Scientist: The target is a bacterial DUF1456 family protein: MTNNDILRRLRYALSISNDQMVDMFAKGNLTVTHAQLHGWLIKEAEEGEEQEAGFAACPDSALSQFLDGFILVRRGAREDAPAQVIPNRINNNMILRKLRIGLNFKEEDMLGTLKLAHFNLSKSELSALFRSRDHKHYQDCGDQILRNFLIGLTAKYRG

The starting binder is: MTEEEREFKELAEKVGDLFDEGEEYNLDDLYFYFLQYIGQEDYANAYKIGKKYLAKVKKEREEQ

Folding the sequences together gives this model.
Amino acid sequence: MTNNDILRRLRYALSISNDQMVDMFAKGNLTVTHAQLHGWLIKEAEEGEEQEAGFAACPDSALSQFLDGFILVRRGAREDAPAQVIPNRINNNMILRKLRIGLNFKEEDMLGTLKLAHFNLSKSELSALFRSRDHKHYQDCGDQILRNFLIGLTAKYRG
Amino acid sequence: MTEEEREFKELAEKVGDLFDEGEEYNLDDLYFYFLQYIGQEDYANAYKIGKKYLAKVKKEREEQ
């Protein structure tokens, strides 16, 4: 699942307009034009498909900045909030963490959203996704978990 | 990693263990700040914020 796929799924699930997405990037300290955004919303062609013109792969750092802006928009500016850190690489654990924070989701909200996609996760399995990387119970968030979370989010808000 | 960083990492992990053992009482900004600091691998600030949240929870329990 590409960063473009994640942006498109979030845009649809939460009914985010193009103007709102540009604003979220800007609040994450990345100035993005509507043309740049358009390129990042185009699906990467699969093998044997013709690539739609204007496609650009959304960088990991840009996705991270978008999600930081999403948090700021959804939760507001806070005096005690952690300073932004912009990584060169982003994994699904980081993506899911930022989504949880921006959505203001407690444990039941996270599990309930996954259940809407018919994906069952235990409390301990969920907690393992948010532990420090070196914690003995840390688990990588696979693409299946993130995909089903986004499917469940779509069902929650559009379904 | 420095010895100080390793000590704070262990402390922050213990805070995370306490959160897992307890109910999420409220979706407080302090809990979400803890999650952000863990994700940034900023264990000193994760520990500091986690302690502040636990103290808030303890005070609330005593008032019930």

Colleague: All structures and binding outcomes here are computed, not measured.

Scientist: The first replacement is G to E at position 39, in the binder's second helix, where glycine only grazes target R97. Does this variant outperform the starting design?

Colleague: Yes, it is predicted to, and it becomes the parent. E39 forms a salt bridge with target R97, a likely source of the gain. The pose also shifts, bringing binder F19 against target S127, F130 and R131, while binder K9 and E13 lose contacts.

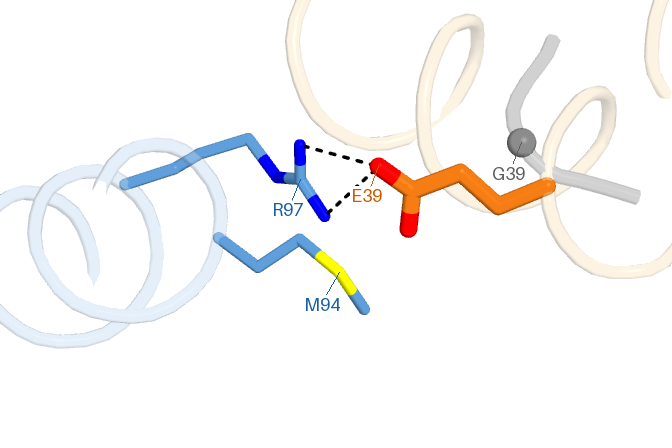
G to E at position 39 near target M94 and R97, with the old binder laid onto the new pose, the old side chain gray, the new one orange and target residues blue. The close-ups each come from a single predicted structure, whose polar contacts are dashed; a bond that most other predictions lack is treated as absent in the text.

Scientist: Next come D to Y at position 20, in the first helix, and Q to V at position 40, in the second. D20 pairs with target R131 and hydrogen-bonds to H137; Q40 hydrogen-bonds to the target's A83 backbone and touches V85. Weaker or stronger?

Colleague: Weaker, the predictions say. Y20 hydrogen-bonds to target S127 and R131 but offers no negative charge, and V40 keeps only the contact with target V85. Losing the salt bridge or the A83 bond could be responsible, and binder F19 loses its packing too.

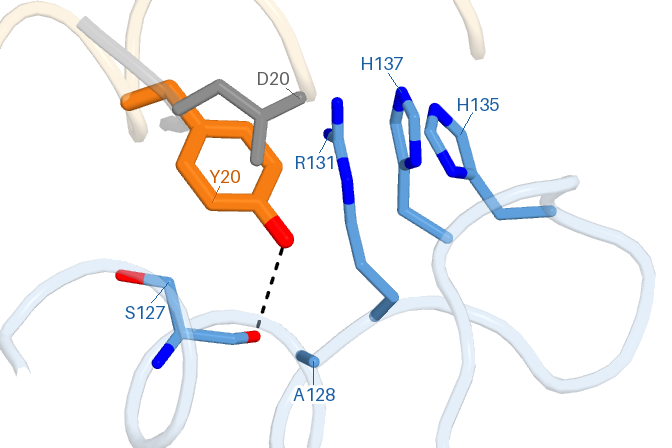
D to Y at position 20, with target S127, R131 and H137.

Scientist: Suppose the second helix carries L to P at position 30 and Q to E at position 40. L30 rests on target D80, and Q40 meets target A83 and V85. Is the binder poorer?

Colleague: Yes, it is modelled as poorer. P30 makes no lasting contact, and E40 touches target V85 without bonding to A83. Proline can disrupt a helix, and glutamate lacks glutamine's hydrogen-bond donor, so either may contribute.

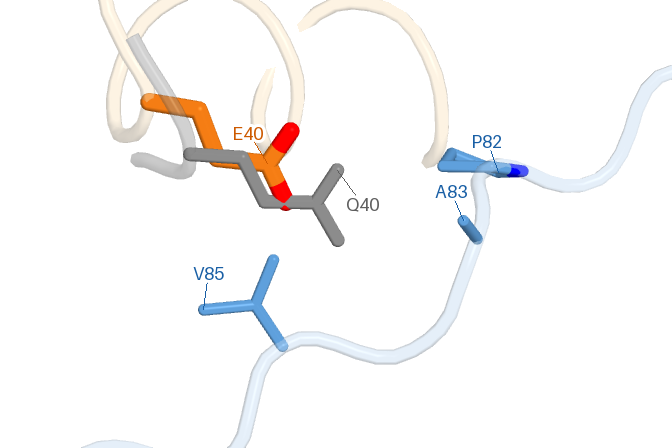
Q to E at position 40, with target P82, A83 and V85.

Scientist: Take E to I at position 13 with L to E at position 35. E13, in the first helix, brushes target K136; L35, in the second, lies against target R131 and S132. Does this beat the parent?

Colleague: No, its predicted binding is far worse. I13 has no stable contact, and E35 retains only target S132. Putting a charge where leucine packed may be costly, though the two effects cannot be separated.

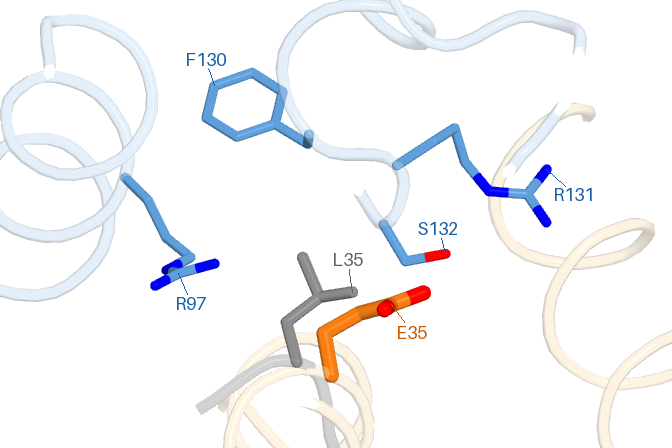
L to E at position 35, with target R97, F130, R131 and S132.

Scientist: What about Q to R at position 40 alone, where glutamine meets the target's A83 backbone and V85? Is binding weaker or stronger?

Colleague: Roughly equal in the predictions, so the parent keeps Q40. Arginine preserves both contacts. Its side chain can donate a hydrogen bond, unlike valine or glutamate, which suggests that a donor suits this site.

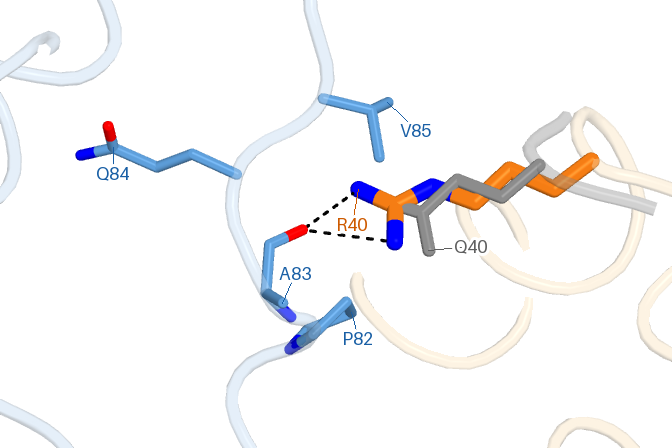
Q to R at position 40, with target A83 and V85.

Scientist: Suppose we have E to D at position 39, shortening the side chain paired with target R97. Does binding suffer?

Colleague: No, it is expected to be about as good, and E39 stays. Aspartate still forms the salt bridge, so charge seems to matter more than exact reach.

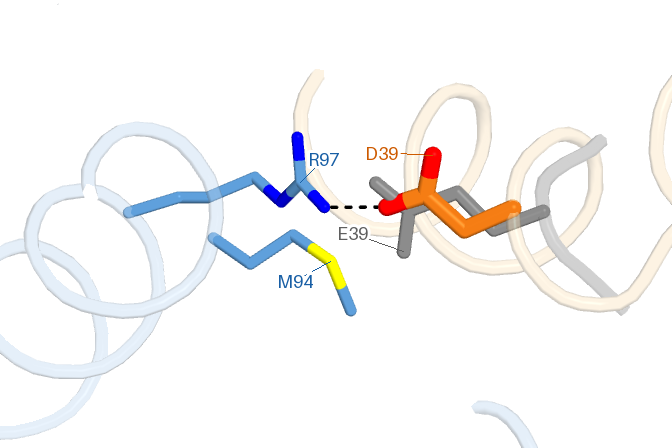
E to D at position 39, with target M94 and R97.

Scientist: Early in the second helix, D29 forms a salt bridge with target R75. Does D to A at position 29 outperform the parent?

Colleague: No, the two are computed to be on par, and D29 remains. Alanine gives up the bridge and touches target I101, while binder D28 pairs with target R78, which may compensate.

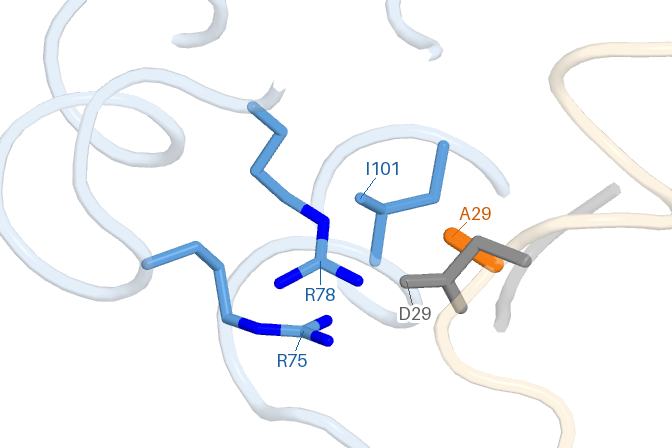
D to A at position 29, with target R75, R78 and I101.

Scientist: In the same helix, Y33 lies along the target loop at D80, A81 and P82. Would Y to F at position 33 weaken binding or strengthen it?

Colleague: It is predicted to weaken it greatly. Phenylalanine keeps those contacts and adds target R78, although binder L30 leaves target D80. The side chain loses only a hydroxyl, and the contacts do not explain so large a drop.

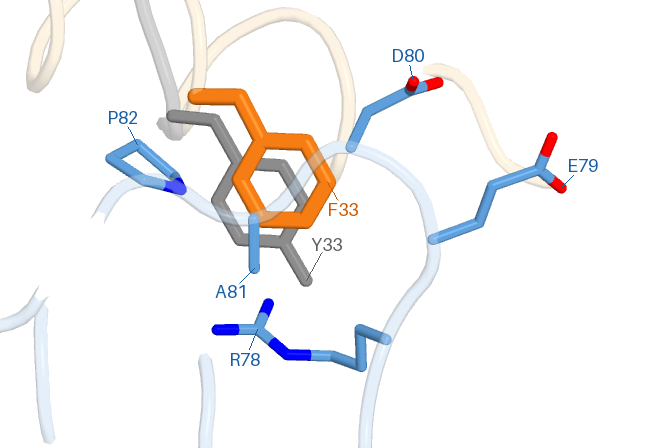
Y to F at position 33, with target R78, D80, A81 and P82.

Scientist: Suppose the third helix has K to L at position 52, where lysine forms a salt bridge with target D80. Is that a poorer binder?

Colleague: Yes, far poorer by prediction. Leucine finds no lasting partner on the target. The likely cost is the loss of a positive charge facing this acidic stretch of loop.

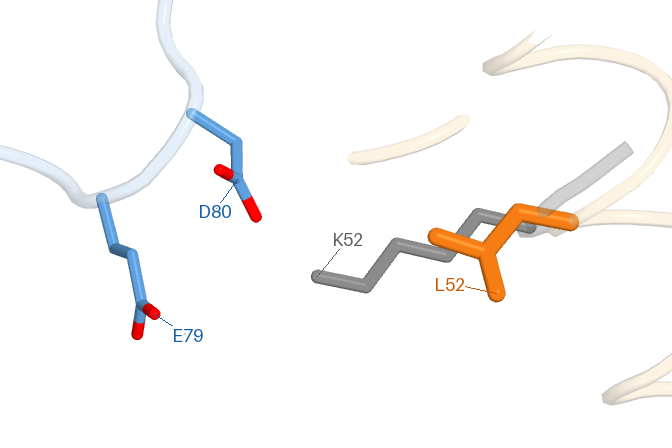
K to L at position 52, with target E79 and D80.

Scientist: Back at the tyrosine against target D80, A81 and P82, does Y to L at position 33 improve on the parent?

Colleague: No, it is predicted to fall far short. The variant cannot be placed reliably on the target, so its contacts are unknown. Together with the phenylalanine result, this suggests that hydrophobicity alone is not enough here.

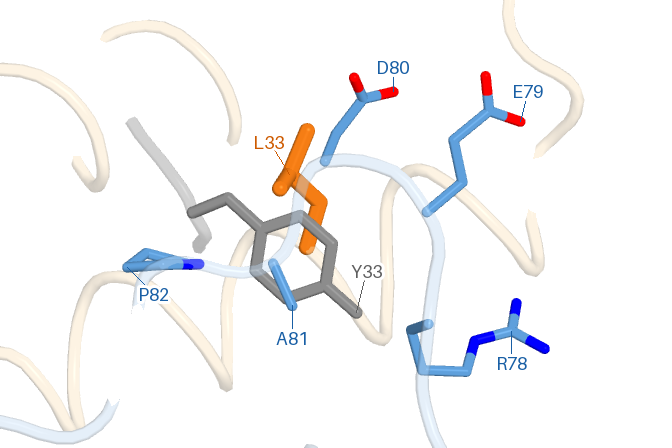
Y to L at position 33, with the variant laid onto the earlier pose beside target R78 through P82.

Scientist: F19, in the first helix, sits against target S127, F130 and R131. Is F to Y at position 19 weaker or stronger?

Colleague: Probably neither; modelled binding is similar, and F19 stays. Tyrosine loses target R131 but holds S127 and F130, so either ring appears to serve.

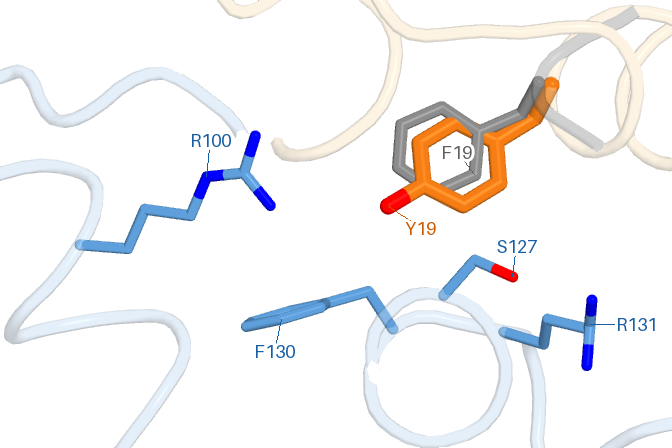
F to Y at position 19, with target S127, F130 and R131.

Scientist: Imagine Q to R at position 36 with Y to F at position 37. Both original residues touch target P82 from the second helix, and Y37 hydrogen-bonds to the target's D80 backbone. Does binding get poorer?

Colleague: Yes, much poorer in the predictions, with no trustworthy pose. Phenylalanine lacks the hydrogen-bonding hydroxyl, and arginine adds bulk and charge near target R97 and K98, but both explanations are tentative.

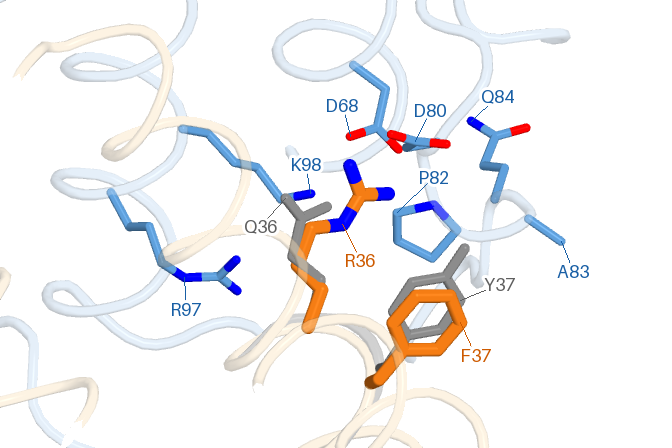
Q to R at position 36 and Y to F at position 37, with target D80, P82, R97 and K98.

Scientist: Does D to V at position 29, replacing the partner of target R75, outperform the parent?

Colleague: No, it is predicted to underperform. Valine rests against target R78, and binder L30 loses target D80. Alanine also drops the salt bridge without a penalty, so valine's branched shape, less comfortable in a helix, may be the problem.

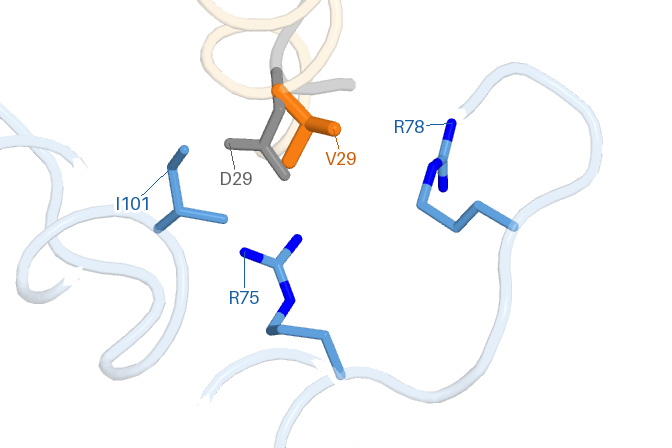
D to V at position 29, with target R75, R78 and I101.

Scientist: Now the second helix gets D to L at position 28 and Y to A at position 33. D28 has no regular partner, while Y33 contacts target D80, A81 and P82. Weaker or stronger?

Colleague: Far stronger, as predicted, and this becomes the parent. L28 just skims target R100, F105 and K106, and A33 keeps target P82. Elsewhere, binder D17 gains a salt bridge with target K136, and binder Y25 meets target K106. A small residue at 33 may let the surfaces settle together, but neither replacement is tested alone, so neither can take the credit.

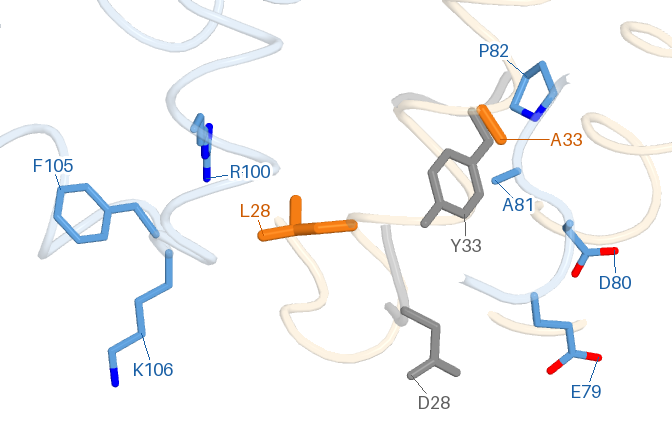
D to L at position 28 and Y to A at position 33, with target D80, P82, R100, F105 and K106.

Scientist: Suppose that helix then has L to W at position 28 and Y to Q at position 31. L28 skims target R100, F105 and K106, and Y31 hydrogen-bonds to the target's F130 backbone. Is the binder poorer?

Colleague: Yes, computed binding falls sharply. W28 meets target N104, but Q31 holds nothing steadily, and binder D17 and D20 lose their salt bridges. Glutamine may be too short for the backbone bond, or tryptophan's bulk may disturb the fit.

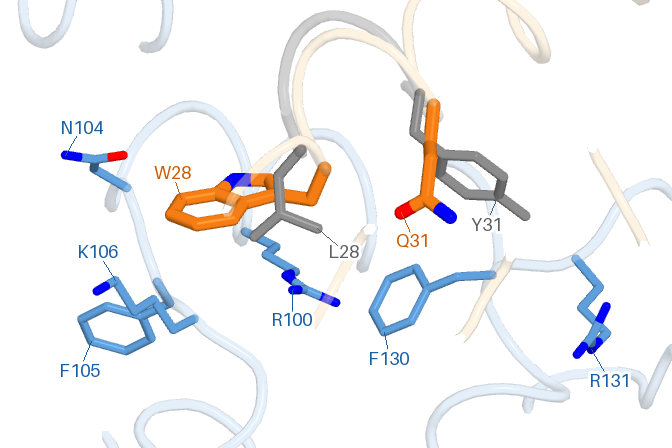
L to W at position 28 and Y to Q at position 31, with target N104, K106 and F130.

Scientist: In this parent, K52 pairs with both target E79 and D80. Does K to I at position 52 do better?

Colleague: No, it is predicted to do far worse. Isoleucine makes no stable contact, and the pose shifts. As with leucine, removing the positive charge seems to release an anchor.

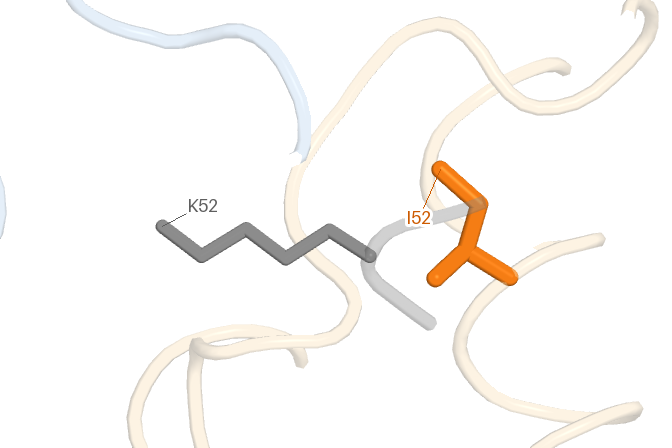
K to I at position 52, with the old binder laid onto the new pose and no target residue close enough to draw.

Scientist: Consider D to L at position 20 with E to N at position 23. D20 engages target R131 and H137. E23, in the binder's following loop, pairs with target R100 but sits near the like-charged E107. Is binding weaker or stronger?

Colleague: Much weaker is the prediction. L20 lies against target S127 and R131, and N23 hardly reaches target E107. Losing both salt bridges probably outweighs any relief from repulsion.

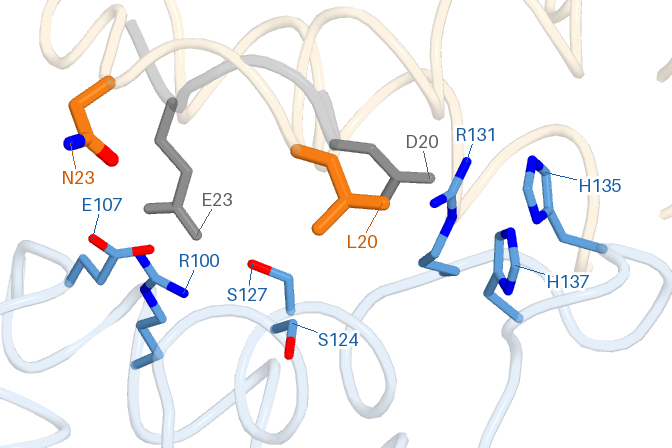
D to L at position 20 and E to N at position 23, with target R100, E107, S127, R131 and H137.

Scientist: Suppose we have F to A at position 32, where the ring reaches from the second helix to target R97, R100, I101 and F130. Does binding suffer?

Colleague: Yes, it is expected to. Alanine retains only target I101, probably leaving unfilled the space that the ring occupied.

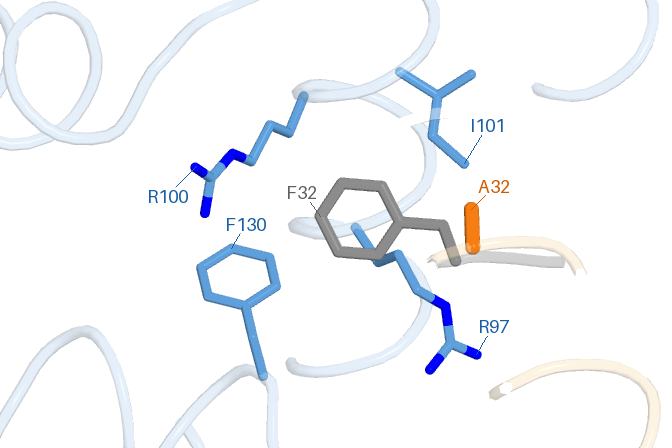
F to A at position 32, with target R97, R100, I101 and F130.

Scientist: Which design comes out best overall?

Colleague: The one combining G to E at position 39, D to L at position 28 and Y to A at position 33. It is predicted to bind far better than the start, with a confidently modelled interface.

Its sequence is: MTEEEREFKELAEKVGDLFDEGEEYNLLDLYFAFLQYIEQEDYANAYKIGKKYLAKVKKEREEQ

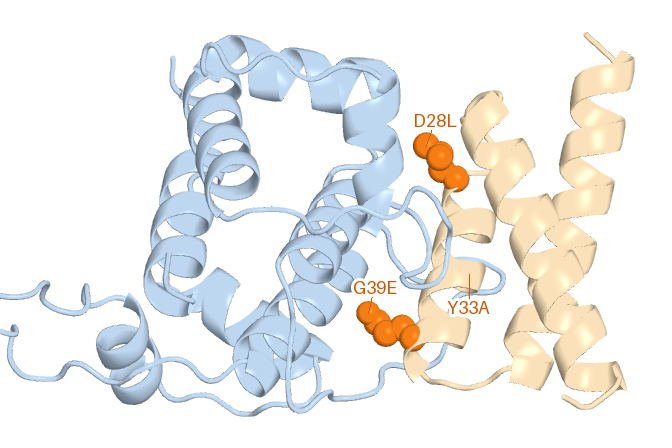
The final complex, with the target pale blue, the binder pale orange and side chains that differ from the start as orange spheres.

Scientist: What does this target want from a binder?

Colleague: The predictions favor matched charges: an acid of either length at binder position 39 for target R97, and lysine at 52 for target E79 and D80. Acids at 20 and 23, facing target R131 and R100, also look useful, though that evidence comes from paired replacements.

For packing, they favor phenylalanine at binder position 32 and accept phenylalanine or tyrosine at 19. Less directly, they support leucine at 35 and hydrogen bonds to the target backbone from tyrosine at 31 and glutamine or arginine at 40. Leucine at 28 and alanine at 33 are favored as a pair.

They argue against leucine or isoleucine at 52, valine at 29, phenylalanine or leucine at 33, and arginine at 36 combined with phenylalanine at 37. Proline at 30, glutamate at 35 and tryptophan at 28 are also suspect, although none is tested alone.